The target is a histone acetyltransferase p300-like protein from moths of the tribe Grapholitini, and the sequence used here may be a single domain of it. Its binding site is a helical surface where nonpolar and aromatic side chains lie among charged and polar ones.

Target sequence: MDAAQENADIRPANVEENELAMRERAERVQHAISCWDAGCSQPFCLKITVLKNHFAICQQRTNCRQCKLLYKFFGYHTERCTDDKCQVRFCLCIKKKLALKQTLAYKRHPAVDLLLKTISTDRLNYFGGAQDRSEYAVKVENYIYERAFTQSEYYRLLAVKMWEIEMDIDEREDERFGYYWDHRDVESKACQTDDVLIIAPEDN

The starting design is a 70-residue minibinder: MTREQLREIFNSSGFPYISPEDREAIRRLVGSDDDDDRSEAIYELVRAIIKNSRSADQAGEVVARLLALA

Predicted starting complex, target first:
Amino acid sequence: MDAAQENADIRPANVEENELAMRERAERVQHAISCWDAGCSQPFCLKITVLKNHFAICQQRTNCRQCKLLYKFFGYHTERCTDDKCQVRFCLCIKKKLALKQTLAYKRHPAVDLLLKTISTDRLNYFGGAQDRSEYAVKVENYIYERAFTQSEYYRLLAVKMWEIEMDIDEREDERFGYYWDHRDVESKACQTDDVLIIAPEDN
Amino acid sequence: MTREQLREIFNSSGFPYISPEDREAIRRLVGSDDDDDRSEAIYELVRAIIKNSRSADQAGEVVARLLALA
């Protein structure tokens, strides 16, 4: 009786202490996710402010420890929330990102292929060989995916990047071939018939 | 993508002008039995939108609409 009763008393007390600690933590988390007070000094409100600022600029959200903490804080709520106009901080952003992952199933590889085709117009091999171009295309697509929250934004960012790559390739070609055109027009009339002559034929 | 879908895309509101030569080249690729040609058709259509748009923002909006349908 005494040992069993002592164990029973200790067990309820230890379980009660653990449950109270977990309940207090849950209450602090619930307060922080619902708090609108910009000056709130509660520990989780301060922590969420830091995480919010990081999340806004993070380029690796799905692979970032700090962003994973933000998802954990709001995951309890966002997994069950269906309100398209939810006022809980970050709820809509997280819902949009989860929906984007589903929407883009089987569509990310074709996007990498579009980037790779764009890069393959590089006659100067600025992007390197086939392996380097493939790695760059995958890296660029992942950057686009991490920044986007909607399918429309994902494809808009993709298109803007394809535009930028093509313009960069054209600009670099103009710098090289523009110089070459200027000098080639002078030299081409003299040099095109002689494979071994490399010296400029200005004295022609 | 089908040739009917392509025609609807070319006629859609806000779509940039694309030359008859580029349209015909894309149409041939869409009609091909080769999977590589059909993939190339999507790339060439996106590239034509980029080339003929007045800005990156216009290109982005039109391409996003196109690829969301595919």

All structures here are computed, and each change in binding is a model's estimate for that variant, not a measurement.

The binder engages through helices 3 and 4. On helix 3, Glu40 and Arg47 form salt bridges with target Lys117 and Glu166, respectively, while Tyr43, Val46 and Ile50 gather around target Met162. On helix 4, Ala56, Val63, Ala64 and Leu67 cover a strip running from target Trp163 past Ala159 to Tyr155 and Leu114. Each round makes one mutation in the best design so far.

The first round tries A64E in helix 4, which is computed to be strongly unfavorable. Ala64 nestles against target Ser152, Tyr155 and Arg156, whereas the glutamate variant cannot be placed reliably on the target. A space that suits a methyl group probably cannot take a longer, charged side chain.

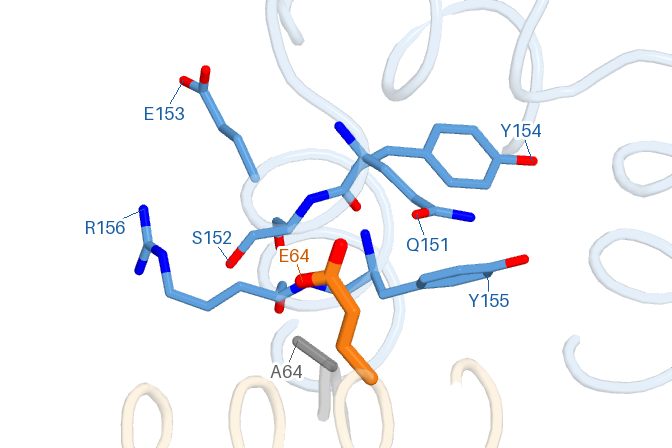
A64E laid onto the earlier pose, with the old side chain gray, the new one orange and target residues, including Ser152, Tyr155 and Arg156, blue. Here and below, any dashes link polar atoms that lie close in one sampled model; the text counts only contacts that most of the models share.

K51R, in helix 3, is computed to be favorable and is carried forward. The lysine has no stable partner on the target, but the arginine forms salt bridges with target Glu166 and Asp170. Its broad guanidinium group seems well suited to spanning carboxylates a helical turn apart. Binder Ser39 also gains a hydrogen bond to target Lys117.

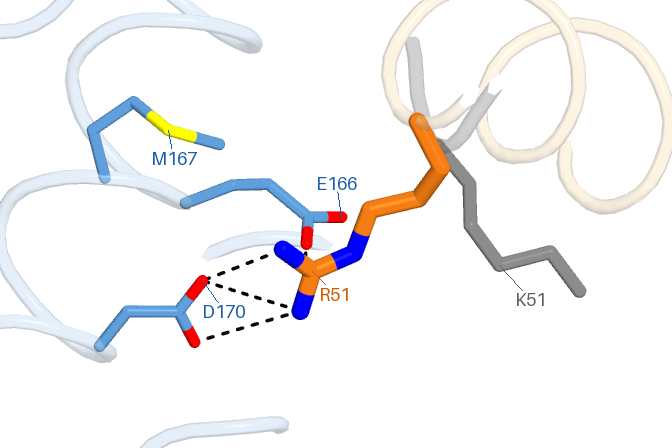
K51R with target Glu166, Met167 and Asp170, the old binder laid onto the new pose.

In round three, N11D in helix 1 is computed to be neutral and is not kept. Neither side chain holds a contact with the target, so the added charge presumably goes unfelt. Binder Ala59 comes against target Trp163, without evident benefit.

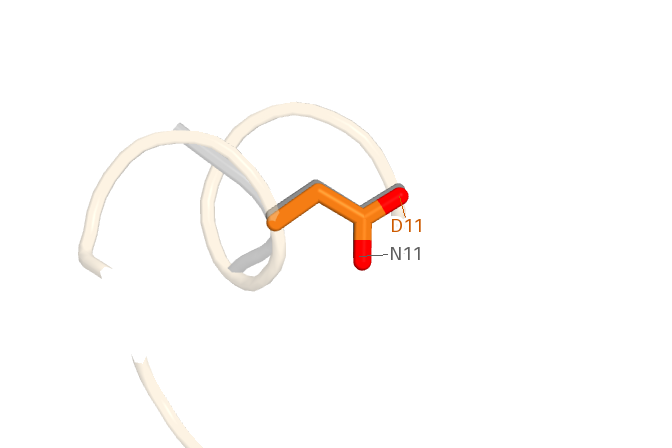
N11D, with no target residue near enough to show.

Next comes A64R in helix 4, computed to be highly unfavorable. The arginine lies against target Gln151 and Tyr155, giving up the alanine's contact with Arg156, and the binder shifts. Binder Asp57 gains a salt bridge with target Arg156, but Tyr43 leaves target Leu114 and Ala56 leaves target Trp163. Since both charges fare badly at position 64, size is the likelier problem, although the cost of burying a charge may contribute.

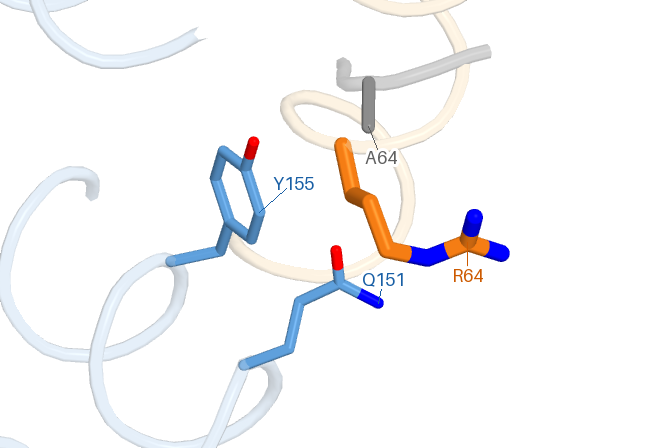
A64R with target Gln151 and Tyr155, the old binder laid onto the new pose.

The loop mutation F15T is computed to make little difference, and Phe15 stays. Neither residue engages the target consistently. The hydrogen bond from binder Ser39 to target Lys117 disappears, which suggests that it contributes little.

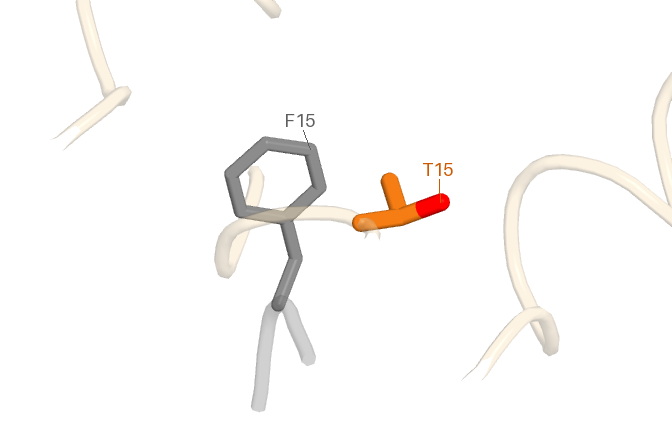
F15T, the old binder laid onto the new pose, with no target residue in range.

Round six introduces A68D in helix 4, and it is computed to be unfavorable. The alanine only grazes target Gln151 and Tyr155, while the aspartate hydrogen-bonds to the first and rests on the second. These added contacts may not repay the cost of stripping water from a carboxylate beside an aromatic ring.

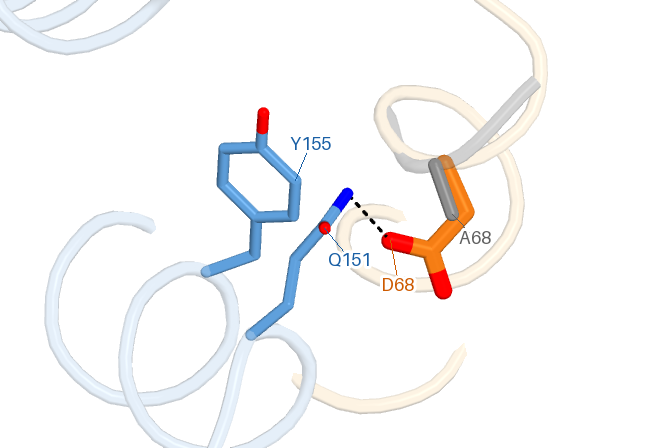
A68D beside target Gln151 and Tyr155.

With I9L in helix 1, computed binding is essentially unchanged, and the mutation is dropped. Neither isomer makes lasting contact with the target. A backbone hydrogen bond appears between binder Asp57 and target Arg156, to no clear effect.

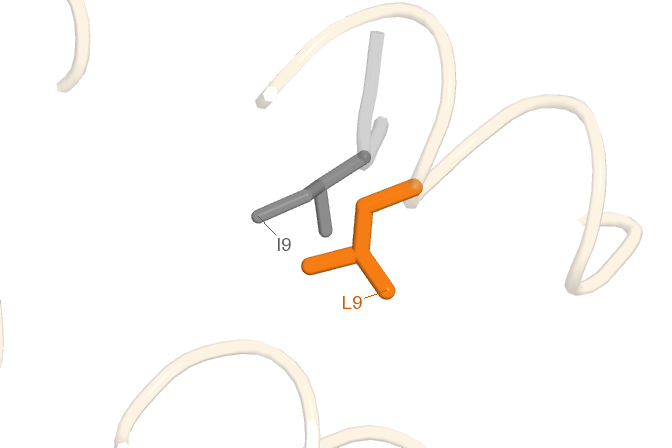
I9L, with no target residue close enough to draw.

Shortening a helix 4 side chain with V63A is computed to be strongly unfavorable. Valine sits on target Ala159, which alanine scarcely reaches. The binder shifts, and despite some new packing elsewhere, Arg51 loses target Asp170 and Leu67 loses target Leu114. The small target residue probably leaves a hollow that the binder needs to fill.

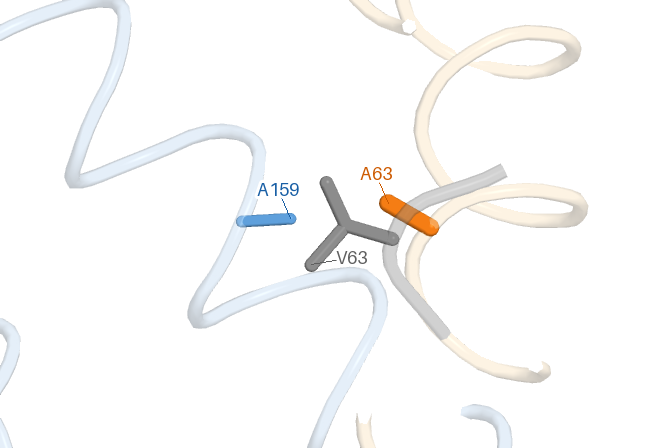
V63A opposite target Ala159.

In round nine, Y43S in helix 3 is computed to be unfavorable. The tyrosine spreads across target Leu114, Lys117, Thr118 and Met162, of which serine retains only Lys117. Losing the ring's broad cover of this partly nonpolar patch is the likely cause.

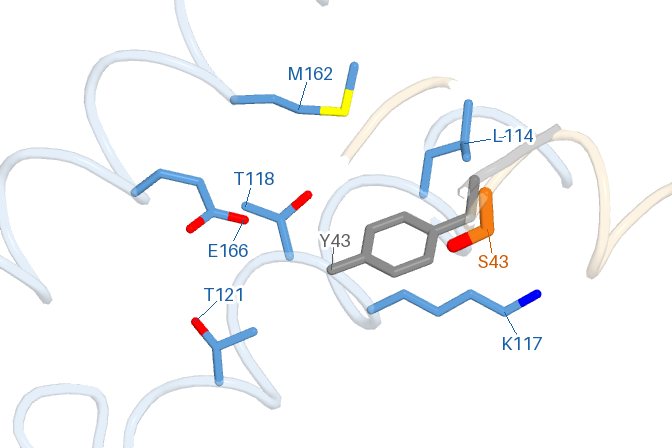
Y43S among target residues including Leu114, Lys117, Thr118 and Met162.

A68L, in helix 4, is computed to be favorable and joins K51R in the best design so far. Where alanine made glancing contact, leucine settles against target Gln151, Ser152 and Tyr155. Elsewhere, binder Ala59 meets target Trp163 and Ser39 loses its hydrogen bond. Taken with the aspartate result, this suggests that position 68 rewards extra bulk when that bulk is nonpolar.

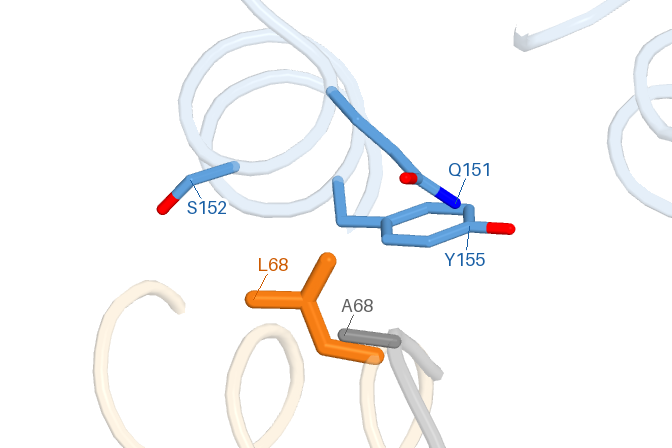
A68L beside target Gln151, Ser152 and Tyr155.

Round eleven makes R47Y in helix 3, a mutation computed to be very unfavorable. Arginine both lies along target Glu166 and pairs with its charge, whereas tyrosine contacts target Lys117 instead. Binder Arg51 also loses its salt bridge to target Asp170. A neutral ring appears to be a poor substitute for a cation at this acidic patch.

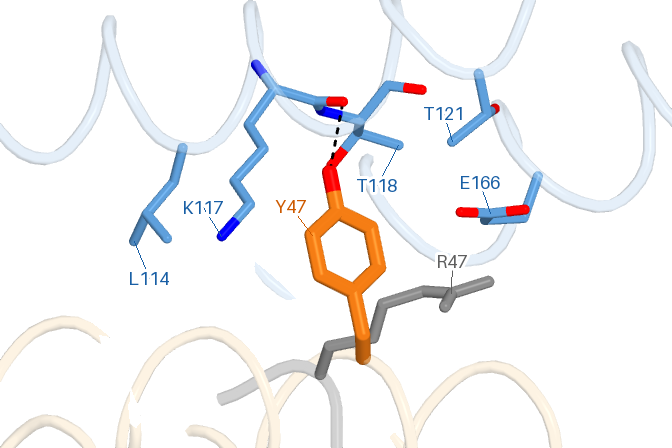
R47Y among target residues including Lys117 and Glu166.

A large unfavorable change is computed for L67S in helix 4. Leucine spans target Leu114 and Tyr155. Serine keeps Tyr155 and gains contact with target Gln151, including a backbone hydrogen bond, but lets go of Leu114. Binder Ala64 and Leu68 both lose Tyr155, so the new polar contact apparently cannot offset a loosened nonpolar cluster.

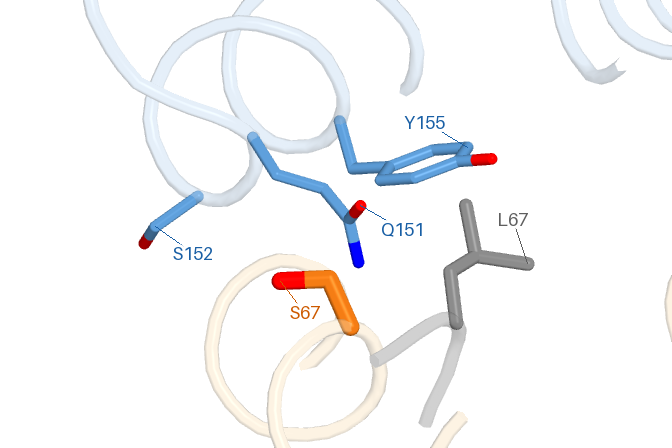
L67S with target Gln151, Ser152 and Tyr155, the old binder laid onto the new pose.

V30A, in helix 2, is computed to be neutral and is left behind. Position 30 has no persistent target contact with either residue, which may be why the same truncation that is costly at position 63 passes unnoticed here.

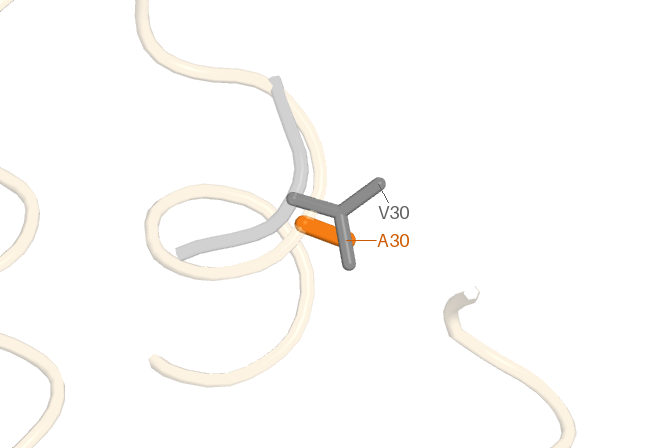
V30A, with no target residue nearby to show.

In round fourteen, A56P in helix 4 leaves computed binding about the same, and the alanine is retained. Proline preserves the contacts with target Val160 and Trp163, while binder Tyr43 picks up target Met162. Proline usually disrupts helices, but is probably tolerated here because it sits near the start of one.

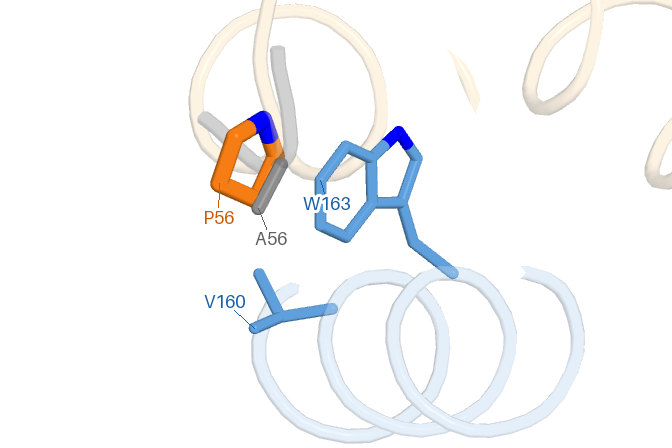
A56P beside target Val160 and Trp163.

Tried again with Leu68 now present, V63A is once more computed to be strongly unfavorable. Contact with target Ala159 dwindles and the binder moves, separating Leu67 from target Leu114 and costing Arg47 its packing against target Glu166. Added contact farther along helix 4 evidently does not replace the valine.

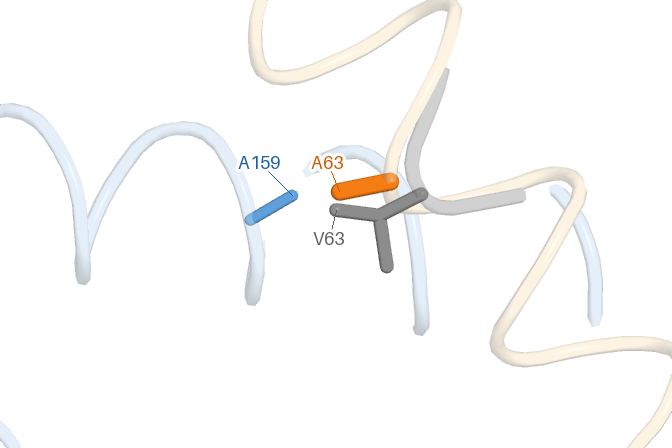
V63A with target Ala159, the old binder laid onto the new pose.

The helix 4 mutation L67V is computed to be highly unfavorable. Like serine, valine touches target Gln151 and Tyr155 but misses Leu114. Binder Ala64 loses target Tyr155, Ile50 loses target Glu166, and Arg51 loses target Asp170. Nonpolar character alone thus seems insufficient at position 67, where leucine's reach probably matters too.

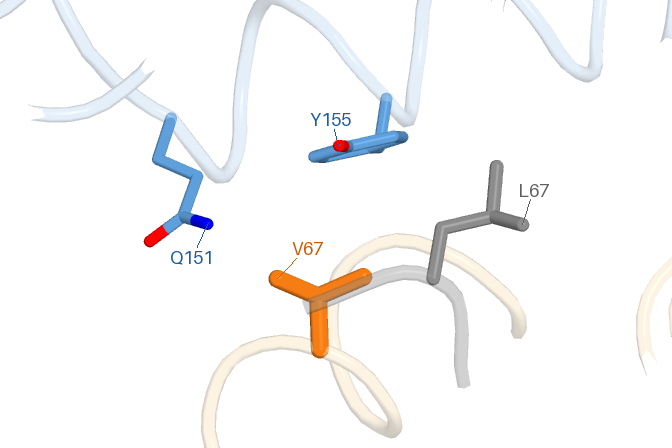
L67V with target Gln151 and Tyr155, the old binder laid onto the new pose.

The best design overall carries K51R and A68L. Its interface is confidently modelled, and its predicted binding is far more favorable than that of the start.

Final sequence: MTREQLREIFNSSGFPYISPEDREAIRRLVGSDDDDDRSEAIYELVRAIIRNSRSADQAGEVVARLLLLA

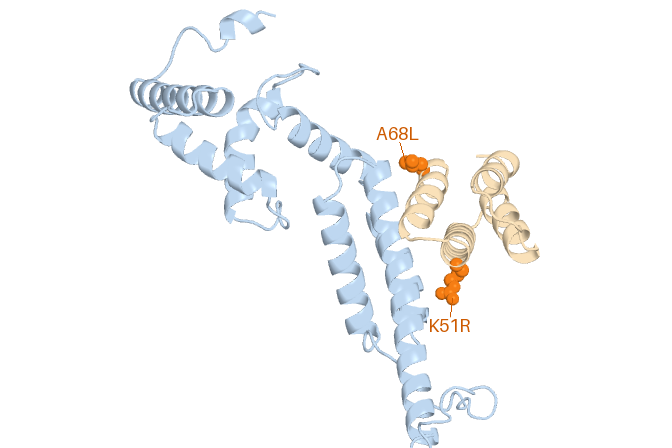
The final complex, with the target pale blue, the binder pale orange and the side chains changed by K51R and A68L as orange spheres.

Against this target, the predictions favor a binder that combines closely fitted nonpolar packing with positive charge at the acidic patch. On helix 4, that means a small residue at 64 against target Tyr155 and Arg156, valine at 63 over target Ala159, leucine at 67 to reach target Leu114, and leucine at 68 against target Gln151, Ser152 and Tyr155. On helix 3, it means a broad ring such as tyrosine at 43, over target Leu114 and Lys117, and arginines at 47 and 51 facing the patch formed by target Glu166 and Asp170. Binder Glu40, Val46, Ile50 and Ala59 also make contact but remain untested, and position 56 accepts alanine or proline.

The predictions disfavor long charged residues at 64, aspartate at 68, tyrosine in place of Arg47, and shorter side chains at 43, 63 or 67. The mutations tried away from the interface make little computed difference, so the choices that matter most appear to be size and charge along the two contacting helices.